Client: The target is ribonuclease P protein component from Helicobacter: MKLDSLKTKLEFDFVYKNAKKFFYKHFILYALRISHHQPPHFRDKKILQSIQSRKAAIYLGFSISRKIGKANKRNLLKRRIKAIVYENSAHYEGLIFIFVAKDGATSLAFPMLKRDVLSAFTRAYDMLCFPSQKSSLKKRYECY

The starting minibinder is: MRFKSEKQANIFFVLVFDKFLKENGIDLSFEEKQRLFDRYFEEFKEKGYARPGASYSEEEVLEFLKELYQ

Computed backbone of the complex, before any changes:
Amino acid sequence: MKLDSLKTKLEFDFVYKNAKKFFYKHFILYALRISHHQPPHFRDKKILQSIQSRKAAIYLGFSISRKIGKANKRNLLKRRIKAIVYENSAHYEGLIFIFVAKDGATSLAFPMLKRDVLSAFTRAYDMLCFPSQKSSLKKRYECY
Amino acid sequence: MRFKSEKQANIFFVLVFDKFLKENGIDLSFEEKQRLFDRYFEEFKEKGYARPGASYSEEEVLEFLKELYQ
Repeated sequence: MKLDSLKTKLEFDFVYKNAKKFFYKHFILYALRISHHQPPHFRDKKILQSIQSRKAAIYLGFSISRKIGKANKRNLLKRRIKAIVYENSAHYEGLIFIFVAKDGATSLAFPMLKRDVLSAFTRAYDMLCFPSQKSSLKKRYECY
Repeated sequence: MRFKSEKQANIFFVLVFDKFLKENGIDLSFEEKQRLFDRYFEEFKEKGYARPGASYSEEEVLEFLKELYQ
């Protein structure tokens, strides 16, 4: 399984424009499922193709303001979130996550961080790959 | 905050939106949060407030949200 990062301003802008938002006490997760078919605009198709050309299963971005903590604490937070996502992503493909840190995120004990990140990650996977629609019909998503 | 990009505006707005819901005791489902955020941020953009160079305090955005919510 390959984990990569978002690279460019355009990639971040695309995700912020299109992602679902999952609200947690110490962070907000923006989550988007990559689709091969139908971005609504040509420019968005190009951005999505650029991301997909890197052939990662999950793409990860961070927004961690300097007011959240000092550089070493912010870097530790990033590393911890990356590790949690990497360890729990074996069956997932084609997802983009951006973590927006809130006050207290850098001080959160690792077990509490792990619980919340796993919850957010699992909920995002369920909502994006198995839509909340209650019928037996399954919408077309690229979850395999 | 002075926005260098629509991305910075989106991030600032979502953080204030989250605070707005909590401070006003507004309990929304997941789907309601998505719909309301998308509508409110779109209105914020339509008024030109999310443009690069625009500057708003948390309090100004909270007031914007209060006006829309009622």

Consultant: Every structure and outcome here is a computed prediction, with no lab measurement behind it.

Client: The first round is N10D. On the binder's first helix, N10 hydrogen-bonds to the target's Y30. What happens?

Consultant: Predicted binding is sharply reduced, and the complex has no reliable pose. Aspartate is about the size of asparagine, but it is charged and its side chain cannot donate a hydrogen bond. Either difference may suit the spot beside Y30 poorly.

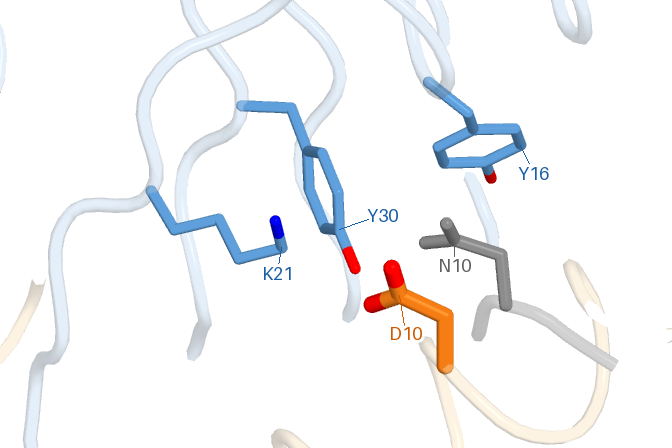
N10D is shown near the target's Y16, K21 and Y30, with the old side chain gray, the new one orange and target residues blue. Each close-up shows one of several predicted models, with close polar atoms joined by dashes; the discussion ignores those that don't recur across predictions.

Client: What about K7M+D18Y, on the same helix? K7 rests against the target's F12 and Y16, while D18 lies on its F23 and I28 and forms a salt bridge with its K102.

Consultant: The modelled interaction gets much weaker, leaving no trustworthy placement. Tyrosine cannot keep the salt bridge and needs more room, which could explain it, but K7M may contribute too.

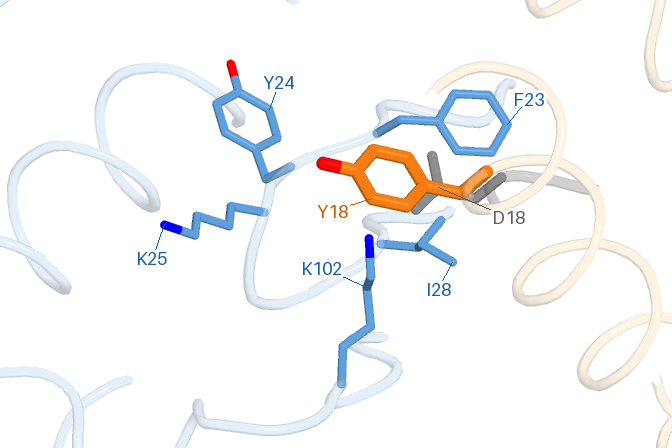
D18Y is shown with the target's F23, I28 and K102.

Client: Next is K22Q+K33M. The binder's K22 sits near the like-charged target residue K102, and K33, on the second helix, leans on the target's F23.

Consultant: This pair reduces predicted binding. Q22 makes no lasting contact, and M33 still meets F23. Any relief of repulsion is evidently not enough, and the contacts don't explain the loss.

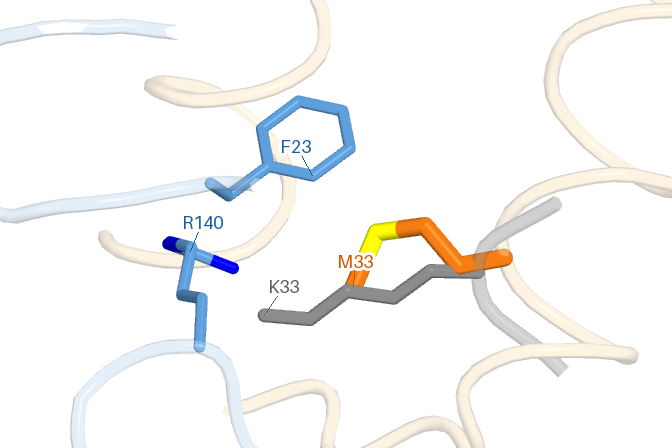
K33M appears beside the target's F23 and R140.

Client: And F30D? That second-helix ring nestles against the target's K20, F22 and M127.

Consultant: Predicted binding is greatly reduced, and the binder's position becomes uncertain. A lysine's carbon chain, a phenyl ring and a methionine offer a greasy surface, which a short, charged aspartate probably cannot cover.

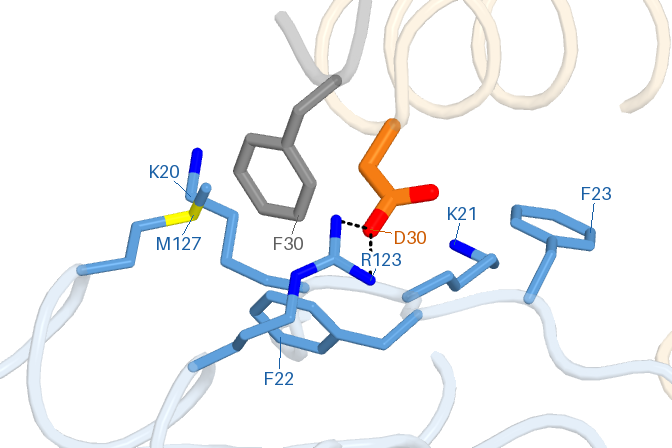
F30D is drawn among the target's K20, F22, R123 and M127.

Client: How does K7R fare? The binder's K7 still lies against the target's F12 and Y16.

Consultant: The modelled interaction gets stronger, and this becomes the best design so far. R7 touches the same residues. Arginine's flat, charged end may sit better on aromatic rings, though no new contact confirms that.

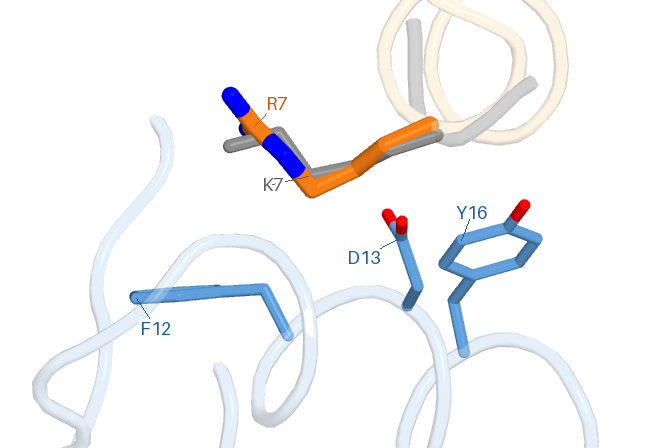
K7R is shown with the target's F12, D13 and Y16.

Client: With R7 in place, what does D18N+Q34M do? D18 has its salt bridge to the target's K102 and touches F23 and I28. On the second helix, Q34 lies along the target's K20 and hydrogen-bonds to the backbone of K21.

Consultant: There is a large reduction in predicted binding, and no dependable pose. N18 lacks the charge for a salt bridge, and M34 lacks the amide for that hydrogen bond. Either loss could be responsible.

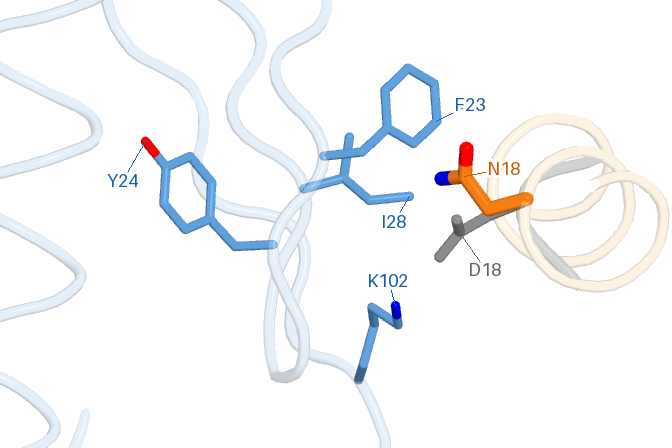
D18N is shown near the target's F23, I28 and K102, with the variant laid onto the earlier design's pose.

Client: Take F17L+F37L. F17, on the first helix, meets the target's F23, and F37, on the second, meets its K21.

Consultant: The modelled interaction weakens. L17 has no stable hold on the target, while L37 touches both K21 and F23. The binder's V14 also loses the target's I28 and Y30, and the binder's L15 trades the target's V100 for I28. The rings may help seat the first helix, though their separate roles are unclear.

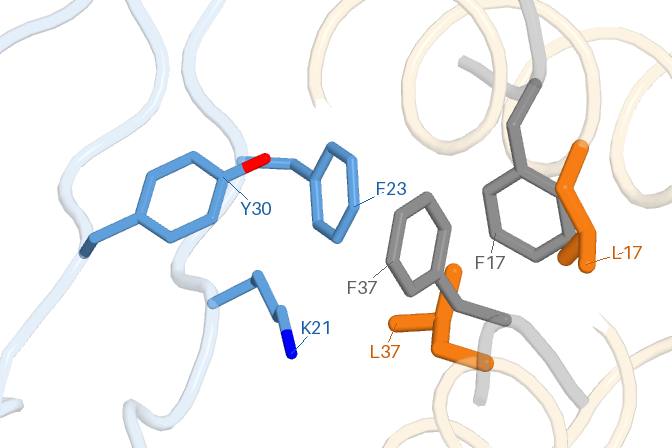
F17L+F37L is drawn with the target's K21, F23 and Y30.

Client: What about Q34A alone? The glutamine has its contact with the target's K20 and its hydrogen bond to the K21 backbone.

Consultant: Predicted binding is heavily reduced, and the binder cannot be placed with confidence. Alanine has little reach and no polar group. The hydrogen bond, the packing or both therefore seem important at this strand of the target.

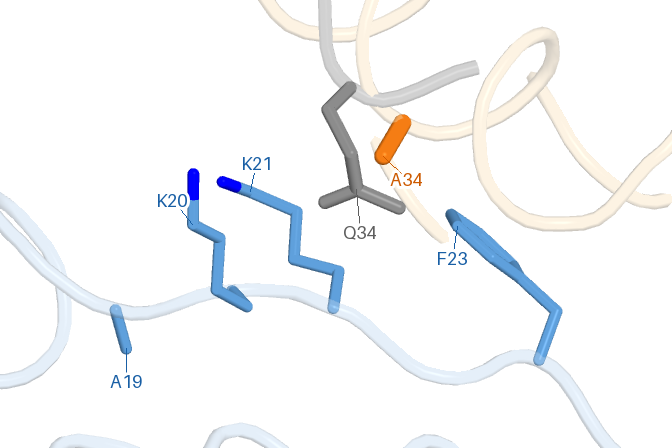
Q34A appears beside the target's K20, K21 and F23.

Client: Then comes D18E+F30Q. D18 pairs with the target's K102 beside F23 and I28, and F30 covers the target's K20, F22 and M127.

Consultant: The modelled interaction becomes far weaker, with no credible pose. Glutamate keeps the charge but is longer, and glutamine replaces a ring with a polar group. Given F30D, losing the ring could be enough, so D18E cannot be judged separately.

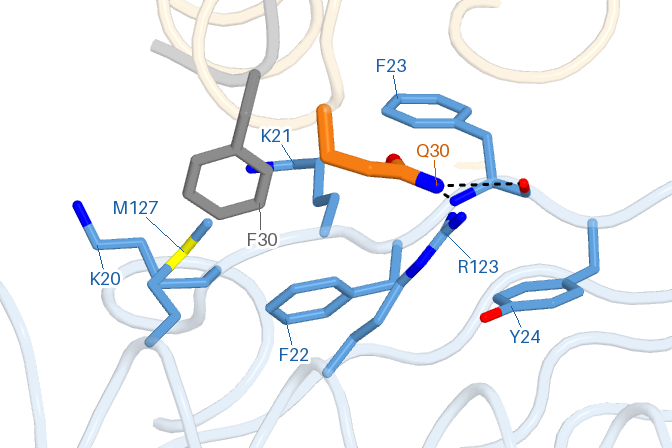
F30Q is shown among the target's K20, F22, R123 and M127.

Client: And E31Q? This second-helix glutamate only grazes the target's M127.

Consultant: Predicted binding is essentially unchanged, and the swap is not kept. Q31 has no persistent contact with the target. The position seems too peripheral for its charge to matter much.

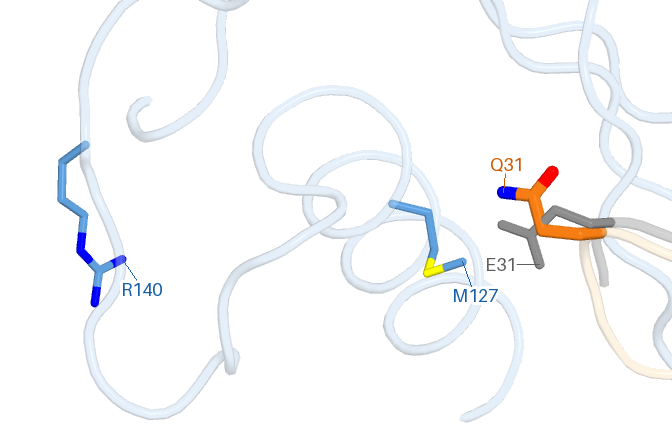
E31Q is drawn with the target's M127 and R140.

Client: What of I11V+Q34N? In the best design so far, I11 on the first helix just brushes the target's Y30, S63 and V100. Q34 still meets the target's K20 and bonds to the K21 backbone.

Consultant: Predicted binding is improved, and both swaps are carried forward. V11 settles against the target's Y16. N34 keeps the K20 contact and the backbone hydrogen bond, and also presses against K21. Shorter side chains of the same chemistry may allow a closer fit, but neither swap can take the credit alone.

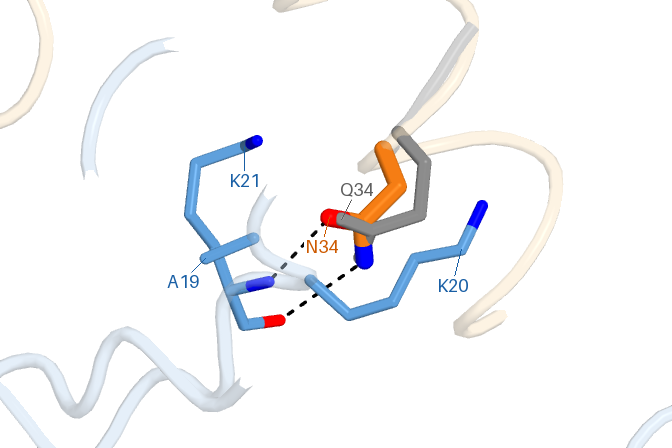
Q34N is shown with the target's A19, K20 and K21.

Client: Building on that, what does F17W do? The binder's F17 rests on the target's F23.

Consultant: It makes the modelled interaction much weaker. W17 hardly reaches F23, despite being larger. The bulkier ring system probably cannot take up the same position, so being aromatic is not sufficient here.

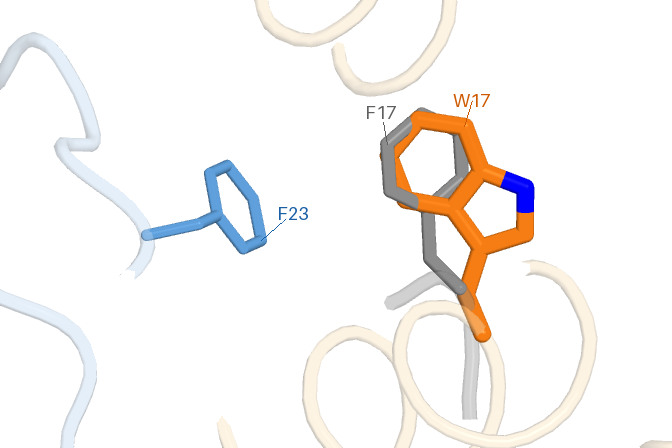
F17W appears next to the target's F23.

Client: How about F37Y? The binder's F37 lies against the target's K21.

Consultant: Predicted binding is reduced. Y37 still lies against K21, so the contacts offer no explanation. The added hydroxyl might lose water without finding a partner, but that is conjecture.

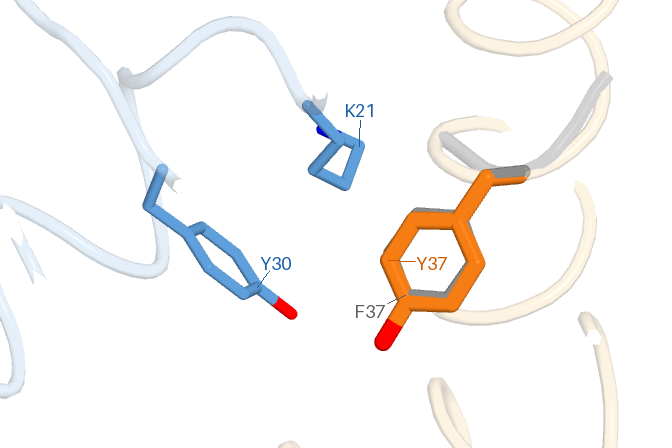
F37Y is drawn with the target's K21 and Y30.

Client: Now V14L+F17T. On the first helix, V14 tucks against the target's F23, I28 and Y30, and F17 also touches F23.

Consultant: The modelled interaction is weakened considerably. L14 keeps valine's partners and adds the target's K21, while T17 makes no consistent contact. As with leucine and tryptophan at 17, the hold on F23 slips. That is a plausible cause, although crowding by L14 remains possible.

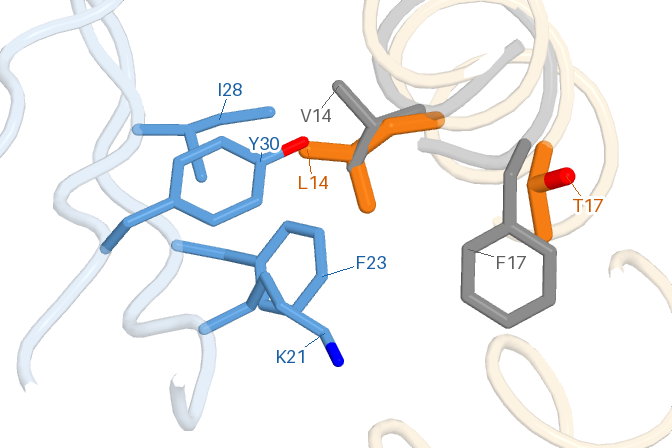
V14L+F17T is shown with the target's K21, F23, I28 and Y30.

Client: What happens with R7S+E67R? R7 now touches the target's Y16 and forms a salt bridge with its D13, but also lies against the like-charged K9. E67, on the third helix, has no regular target contact.

Consultant: The modelled interaction gets stronger, making this the best design so far. S7 hydrogen-bonds to D13 and keeps the Y16 contact, while R67 stays clear of the target. Serine may retain useful partners while avoiding repulsion from K9. Arginine had improved on lysine, so charge alone is unlikely to govern this position, and an indirect effect of E67R is possible.

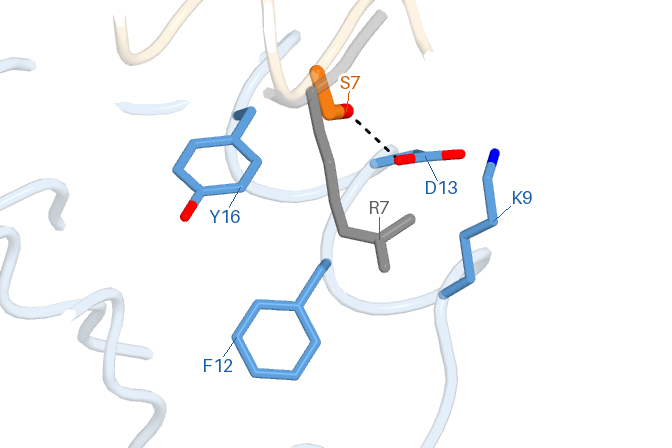
R7S is drawn with the target's K9, D13 and Y16.

Client: And N10Q+V11L? N10 hydrogen-bonds to the target's Y30, and V11 sits on its Y16 and V100.

Consultant: Predicted binding stays about the same, so these swaps are left out. Q10 keeps the Y30 hydrogen bond, adds one to the Y16 backbone and lies against both tyrosines. L11 keeps its partners and adds the target's S63. However, the binder's V14, L15 and D18 lose the target's Y30, V100 and I28, respectively. The gains and losses may cancel.

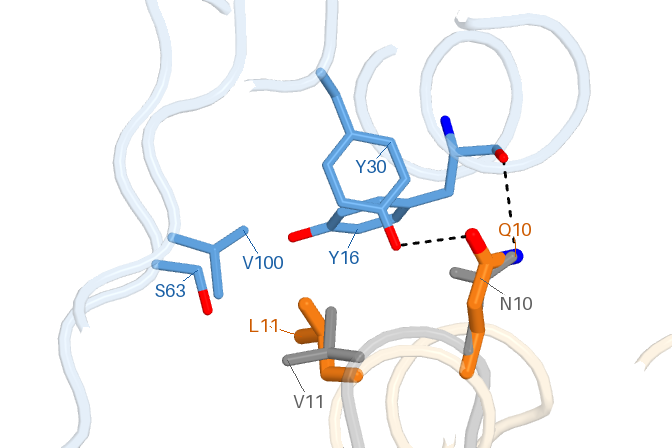
N10Q+V11L is shown with the target's Y16, Y30, S63 and V100.

Client: Which design is best overall?

Consultant: The one with K7S+I11V+Q34N+E67R relative to the start. Its predicted binding is greatly improved, and its modelled interface is confident. Its sequence is: MRFKSESQANVFFVLVFDKFLKENGIDLSFEEKNRLFDRYFEEFKEKGYARPGASYSEEEVLEFLKRLYQ

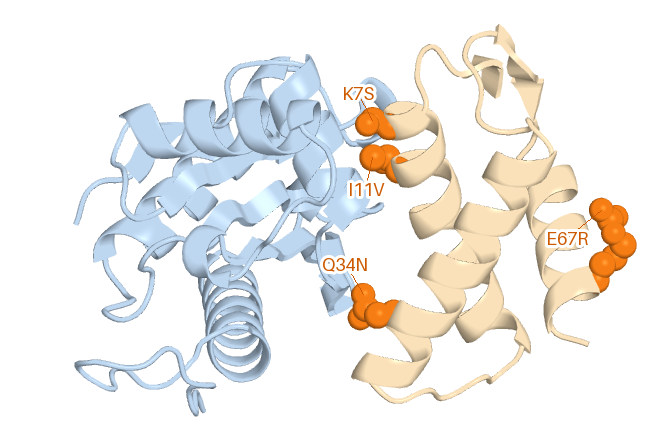
The whole final complex is shown with the target pale blue, the binder pale orange and the side chains that differ from the start as orange spheres.

Client: So what does this target want from a binder?

Consultant: The predictions favor two helices laid against its strands and the neighboring helix that carries Y16. On the binder's first helix, they favor serine at 7 by the target's D13, a neutral amide at 10 for Y30, and aliphatic side chains at 11, 14 and 15 over Y16, F23, I28, Y30 and V100. Phenylalanine suits 17, against F23, and aspartate suits 18, facing K102. The support is less direct for 7, 11, 14 and 18, where the relevant swaps came in pairs, and 15 is judged on contacts alone.

On the second helix, they favor phenylalanine at 30 over the target's K20, F22 and M127, an amide at 34 for the K21 backbone, and phenylalanine at 37 against K21. The binder's K33 also rests on the target's F23, and its D38 forms a salt bridge with K21, though neither was changed alone.

The predictions argue against aspartate at 10 or 30, alanine at 34, tryptophan at 17 and tyrosine at 37. Although the target is rich in lysines, adding acids is no shortcut, and extra contacts from larger side chains need not improve predicted binding.